# Nanobody design against a putative Fis-like DNA-binding protein

The target is a putative Fis-like DNA-binding protein from Pseudomonadota.

Target sequence: MTPTLDETATMIVDVPANVSSQSLRNSVRESLRQYFIRLEGQTPINLYEMVLAEVEQPMLEMVLQYTGQNQSKAAKILGISRGTLRKKMAQYDLFKRAND

Starting nanobody, numbered sequentially along the chain: QVQLVESGGGVVQTGDSLMLSCTVSGHSISNSIAGWFRQTPRKQREFVAAIVGAKGSTIYGNSVKGRFTVSRDNAKNMVYLRMNSLKPEDTAVYFCAVPARPGPGYLFAEGYAYWGQGTQVTVSS

Computed backbone of the complex, before any changes:
Amino acid sequence: MTPTLDETATMIVDVPANVSSQSLRNSVRESLRQYFIRLEGQTPINLYEMVLAEVEQPMLEMVLQYTGQNQSKAAKILGISRGTLRKKMAQYDLFKRAND
Amino acid sequence: QVQLVESGGGVVQTGDSLMLSCTVSGHSISNSIAGWFRQTPRKQREFVAAIVGAKGSTIYGNSVKGRFTVSRDNAKNMVYLRMNSLKPEDTAVYFCAVPARPGPGYLFAEGYAYWGQGTQVTVSS
Repeated sequence: MTPTLDETATMIVDVPANVSSQSLRNSVRESLRQYFIRLEGQTPINLYEMVLAEVEQPMLEMVLQYTGQNQSKAAKILGISRGTLRKKMAQYDLFKRAND
Repeated sequence: QVQLVESGGGVVQTGDSLMLSCTVSGHSISNSIAGWFRQTPRKQREFVAAIVGAKGSTIYGNSVKGRFTVSRDNAKNMVYLRMNSLKPEDTAVYFCAVPARPGPGYLFAEGYAYWGQGTQVTVSS
């Protein structure tokens, strides 16, 4: 098992342990707010696709885990076709874990 | 395993040019990100340049913009940093780095998972 602790710690806003559950929307907003503060005027490239991938990949991983790697059930939960799911799994190299 | 090895450092005069190379093994750079950072003994690593994505778009730190050029050779899996018009302020250990996966943090040292051991560049006045 490889811990993924603090992969981009300075870009992620720490949420105090005593705070009520934070919505996914707010978590993304806070992470990006800190990201933009740290840029200090630099202009990143490819931000749209990179931010979407940061959210999309863990979503696919967690839904696949929830269904026990059942792609048909995962696709139904996600509201996309199995073909679309498989394309995204190839994009993120998720087949190696799924052993499809 | 991912391994990065920098080469090409040395002692040069103000105004000289130098090219650094970075050989990357165990990780493909062709559709990903490779970055250059530098460090002096009492400071944090400073972003120098990165080459990003399949198109090989480049981005530079403000202190080197216009003087340094980052490039890569996808077939050899190598990254280069050509440094022109060198100044004493460019004296540092230079590191190449790659992230575990592409992501928006490539302008920050914390966005990189794998690092070379560094190569010294010293610019005499």

All structures and binding outcomes here are computational estimates, and none has been measured.

Variant 1. Phe108 to Leu changes a CDR3 residue of the nanobody that packs against the target's Met11, Tyr35, Arg38 and Leu39. The mutation is predicted to impair binding and is dropped. No reliable pose emerges, but leucine may be too small to cover the surface that the aromatic ring spans.

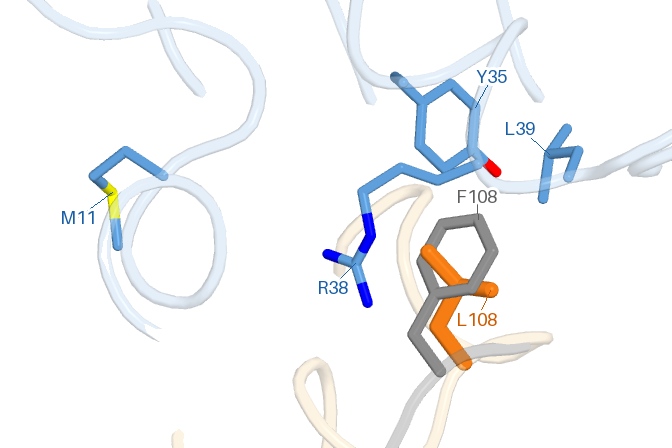
Phe108 to Leu beside target Met11, Tyr35, Arg38 and Leu39, with the old side chain gray, the new one orange and target residues blue. Each close-up shows one of several predicted models, with close polar atoms joined by dashes; the text counts only contacts that most of the models share.

Variant 2. Leu107 to Gln alters the neighboring CDR3 position, which rests on the target loop at Gln42 and Pro44. This variant is expected to be a weaker binder, so leucine stays. Its placement is uncertain, though a polar amide plausibly suits this contact less well than a hydrocarbon side chain.

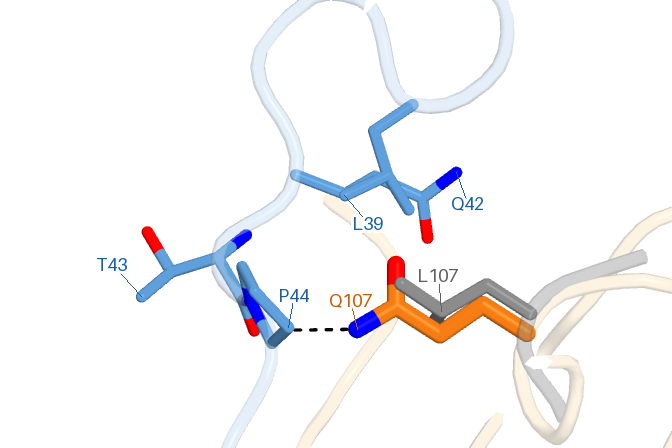
Leu107 to Gln near target Leu39, Gln42, Thr43 and Pro44.

Variant 3. Val52 to His in CDR2 is paired with Arg101 to Trp in CDR3. The valine touches target Ile45, and the arginine forms a salt bridge with target Glu54. The pair is predicted to be deleterious and is discarded. Losing the charge pair or crowding Ile45 could be responsible, but the complex is poorly defined and the two effects cannot be separated.

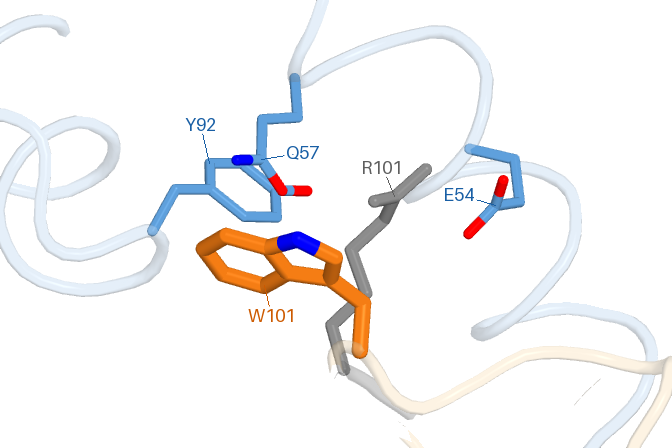
Arg101 to Trp, overlaid on the working design's pose, with target Glu54, Gln57 and Tyr92.

Variant 4. Gly103 to Asp adds a side chain where CDR3 only grazes the target's Met50 and Glu54. The mutation is predicted to be neutral and is not kept. Asp103 lies near the like-charged Glu54, while the binder's Val52 and Pro104 gain packing on target Asn46 and Leu47, respectively. Repulsion and added contact may roughly cancel.

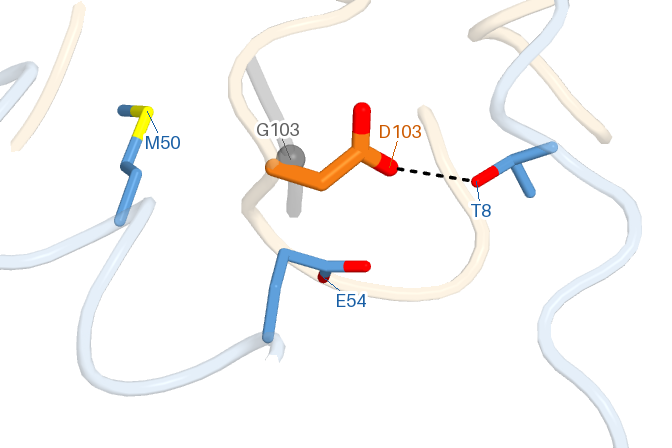
Gly103 to Asp near target Thr8, Met50 and Glu54.

Variant 5. Phe108 to Ser puts a small polar residue in place of the ring lying on target Met11, Tyr35, Arg38 and Leu39. Predicted binding is inferior, and phenylalanine remains. The model gives no dependable arrangement; serine would presumably leave most of this patch uncovered.

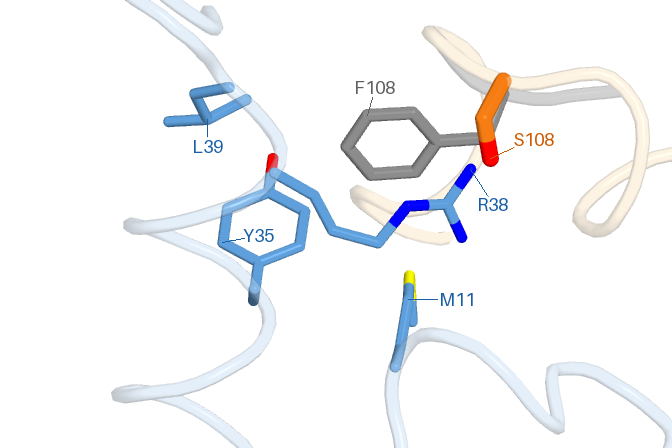
Phe108 to Ser, overlaid on the working design's pose, with target Met11, Tyr35, Arg38 and Leu39.

Variant 6. Phe108 to Ile offers the same target patch a branched hydrophobic side chain. It is predicted to impair binding and is set aside, again without a trustworthy pose. Together with leucine and serine, it suggests that the site needs size or a flat aromatic face as well as hydrophobicity.

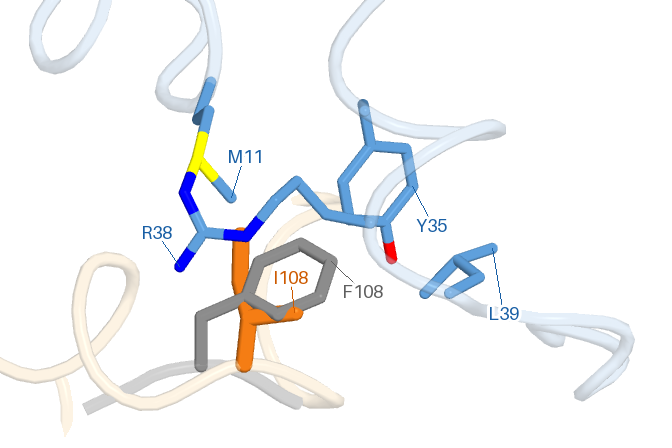
Phe108 to Ile beside target Met11, Tyr35, Arg38 and Leu39.

Variant 7. Ile59 to Trp enlarges a CDR2 residue that contacts target Pro44. A weaker binder is expected, and the starting sequence remains the working design. The indole may be too bulky beside this loop, although the prediction is too uncertain to show a clash.

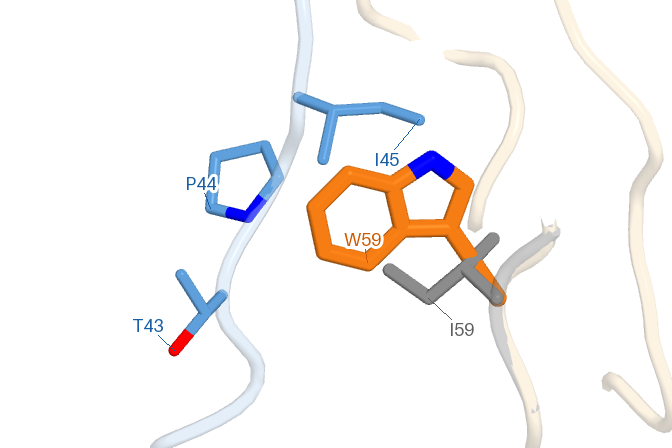
Ile59 to Trp, overlaid on the working design's pose, with target Thr43, Pro44 and Ile45.

Variant 8. Pro102 to Leu changes a CDR3 residue that only brushes target Glu54. The mutation is predicted to improve binding and enters the working design. Leu102 packs against the target's Met50, Ala53 and Tyr92, so the gain probably comes from covering a nonpolar surface beyond proline's reach. Elsewhere, the binder's Val52 picks up target Asn46, and its Tyr106 trades packing on Pro44 for Ile45.

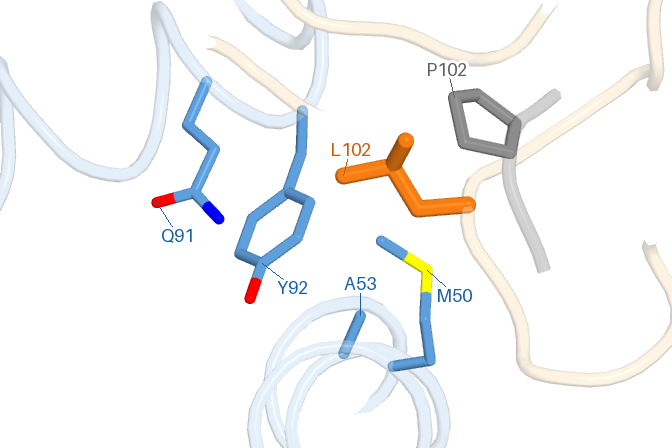
Pro102 to Leu among target Met50, Ala53, Gln91 and Tyr92.

Variant 9. Leu107 to Gln is now made with Leu102 present and Leu107 resting on target Pro44. It is predicted to be deleterious here too and is dropped. No clear binding mode results, but the repeated loss points to a preference for a nonpolar residue at this position.

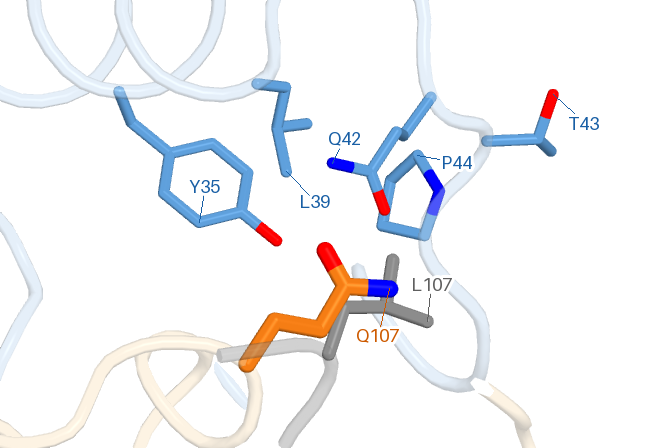
Leu107 to Gln near target Tyr35, Leu39, Gln42, Thr43 and Pro44.

Variant 10. Arg101 to Leu is combined with Phe108 to Trp. In the working design, the arginine now lies against target Gln57, and the phenylalanine against Tyr35, Arg38 and Leu39. The variant is expected to be a much weaker binder and is discarded. With two mutations and no reliable pose, this result alone cannot assign the loss to either.

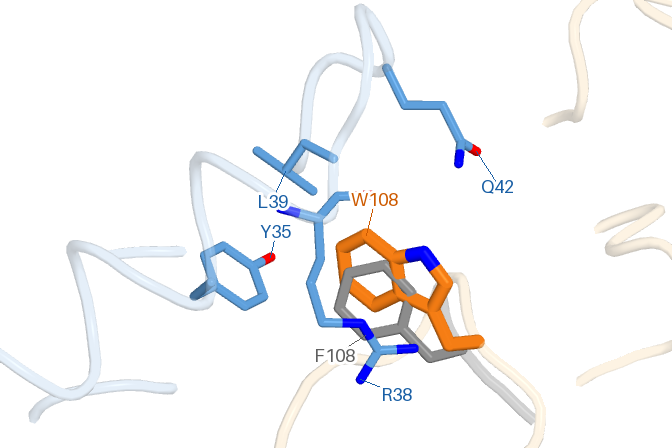
Phe108 to Trp, overlaid on the working design's pose, with target Tyr35, Arg38, Leu39 and Gln42.

Variant 11. Phe108 to Trp is made alone, enlarging the ring on target Tyr35, Arg38 and Leu39. It is predicted to be beneficial and is carried forward. Trp108 keeps the same three partners, while the binder's Leu107 loses contact with target Pro44. The broader ring probably covers the patch more fully, which fits the losses with smaller residues. This result also implicates Arg101 to Leu in the outcome of variant 10.

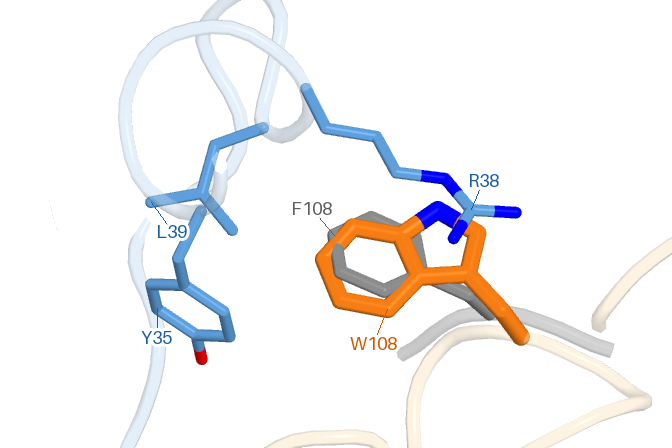
Phe108 to Trp against target Tyr35, Arg38 and Leu39.

Variant 12. Arg101 to Asp reverses the charge of the residue that contacts target Gln57. The mutation is predicted to impair binding severely, so arginine stays. The complex is ill defined, but aspartate could be repelled by nearby target Glu54. Since uncharged leucine also fares badly, arginine's positive charge or long reach probably matters in itself.

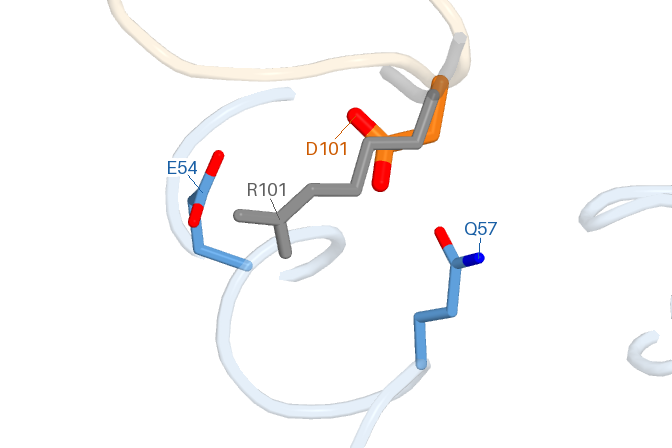
Arg101 to Asp, overlaid on the working design's pose, with target Glu54 and Gln57.

Variant 13. Leu107 to Arg places a long, charged side chain where leucine now touches target Gln42. The variant is far inferior by the predicted score and is not kept. Its pose is unreliable, but as with glutamine, the likely problem is a polar group at a site that favors nonpolar packing.

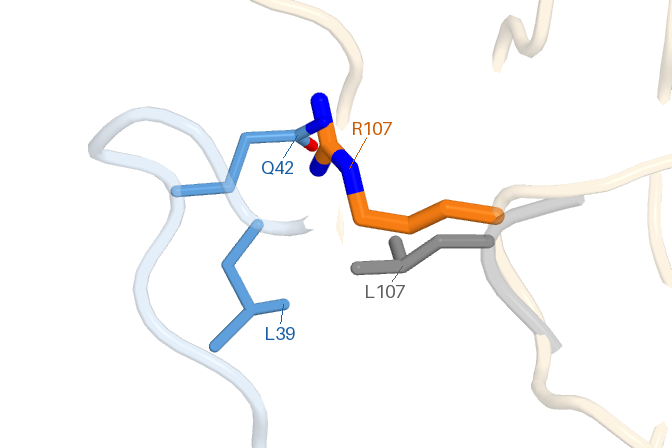
Leu107 to Arg, overlaid on the working design's pose, with target Leu39 and Gln42.

Variant 14. Ser57 to Asn lengthens a CDR2 residue that makes only marginal contact with target Ile45 and Asn46. A stronger binder is expected, and the mutation joins Leu102 and Trp108 in the working design. Asn57 forms a hydrogen bond with Asn46, probably because its amide reaches a partner too distant for the serine hydroxyl.

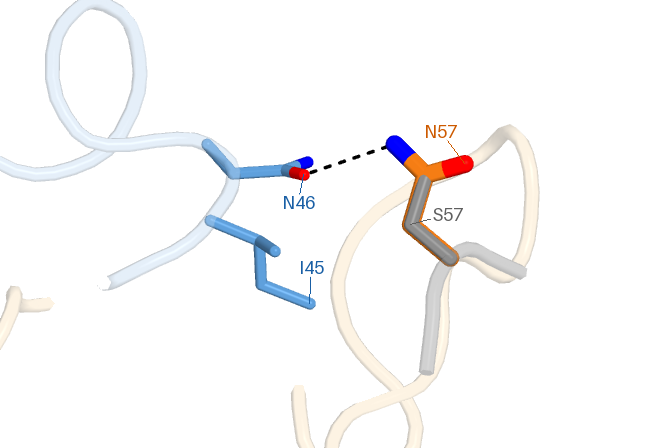
Ser57 to Asn beside target Ile45 and Asn46.

Variant 15. Pro104 to Ser changes a CDR3 residue that packs on target Tyr35, Met50 and Glu54 and makes a backbone hydrogen bond to Tyr35. It is predicted to be strongly deleterious, and proline is retained. No firm placement is obtained; serine likely offers too little nonpolar surface to fill the space between these helical residues.

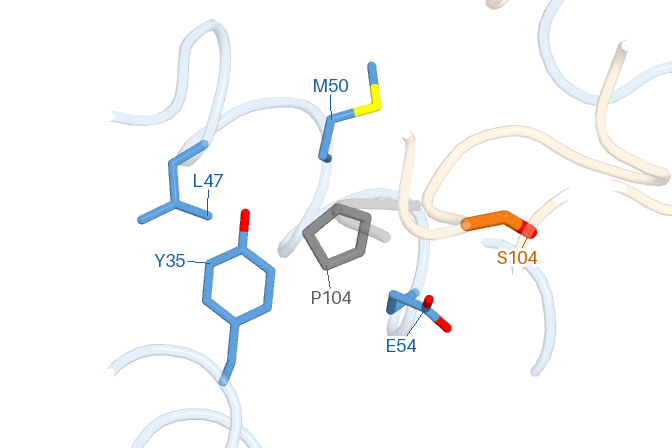
Pro104 to Ser, overlaid on the working design's pose, with target Tyr35, Leu47, Met50 and Glu54.

Variant 16. Tyr106 to Trp replaces a CDR3 residue that packs on target Ile45 and hydrogen-bonds to its backbone. Predicted binding is much weaker, so the working design is unchanged. The pose is uncertain, but tryptophan lacks the hydroxyl that probably makes this bond, and its larger ring may fit poorly.

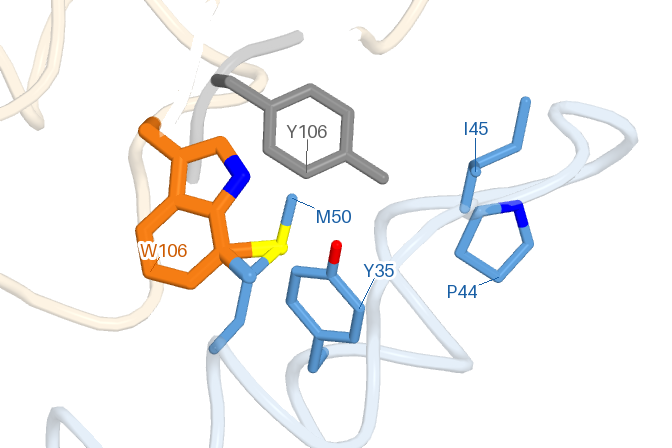
Tyr106 to Trp near target Tyr35, Pro44, Ile45 and Met50.

Variant 17. Pro104 to Leu comes with Gly105 to Tyr. The proline sits against target Tyr35, Met50 and Glu54, while the glycine only skims Tyr35. The pair is predicted to improve binding, and both are kept. Leu104 preserves proline's contacts, adding packing on target Val51 and a backbone hydrogen bond to Glu54. Tyr105 packs on Tyr35, while the binder's Ile33 in CDR1 loses contact with target Met50. Fuller coverage of the helices may explain the gain, but neither mutation can be credited separately.

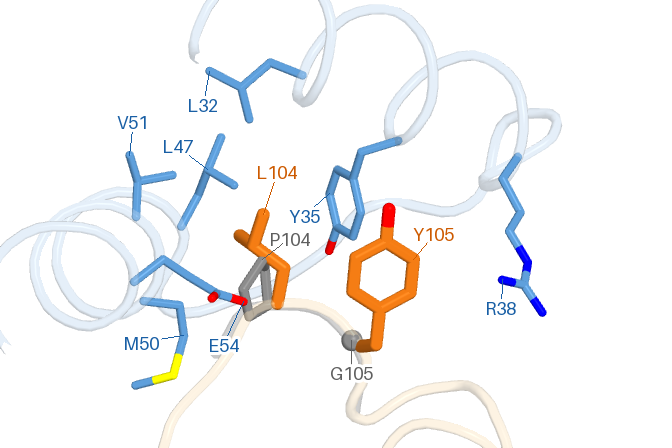
Pro104 to Leu and Gly105 to Tyr among target Leu32, Tyr35, Arg38, Leu47, Met50, Val51 and Glu54.

Variant 17 is the best design overall, carrying Ser57 to Asn, Pro102 to Leu, Pro104 to Leu, Gly105 to Tyr and Phe108 to Trp. It is expected to be a much stronger binder than the starting nanobody, and its modelled interface is moderately confident.

Final sequence: QVQLVESGGGVVQTGDSLMLSCTVSGHSISNSIAGWFRQTPRKQREFVAAIVGAKGNTIYGNSVKGRFTVSRDNAKNMVYLRMNSLKPEDTAVYFCAVPARLGLYYLWAEGYAYWGQGTQVTVSS

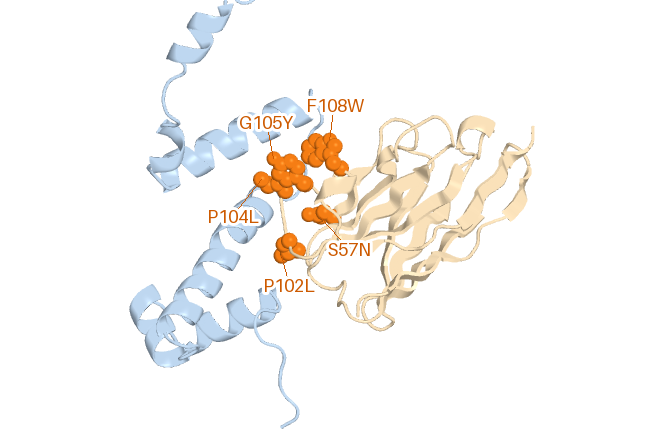
The final complex, with the target pale blue, the nanobody pale orange and side chains that differ from the start shown as orange spheres.

On the target's helices, the predictions favor hydrophobic and aromatic side chains from CDR3. Binder position 108 needs a large aromatic, preferably tryptophan, against target Tyr35, Arg38 and Leu39, with the binder's Glu110 alongside forming a salt bridge to Arg38. Leucine at 102 suits target Met50, Ala53 and Tyr92. Leu104 and Tyr105, supported only as a pair, extend the packing around target Tyr35 and Val51. Arginine is favored at 101, although the final contacts do not explain why.

Along the target loop from Gln42 to Asn46, the predictions favor modest nonpolar residues and well-placed hydrogen bonds. The binder's Leu107 rests on Gln42, its Val52 and Ile59 pack on Ile45, its Tyr106 bonds to the Ile45 backbone, and its Asn57 bonds to Asn46. They argue against smaller residues at binder position 108, glutamine or arginine at 107, serine at 104, leucine or aspartate at 101, and tryptophan at 59 or 106.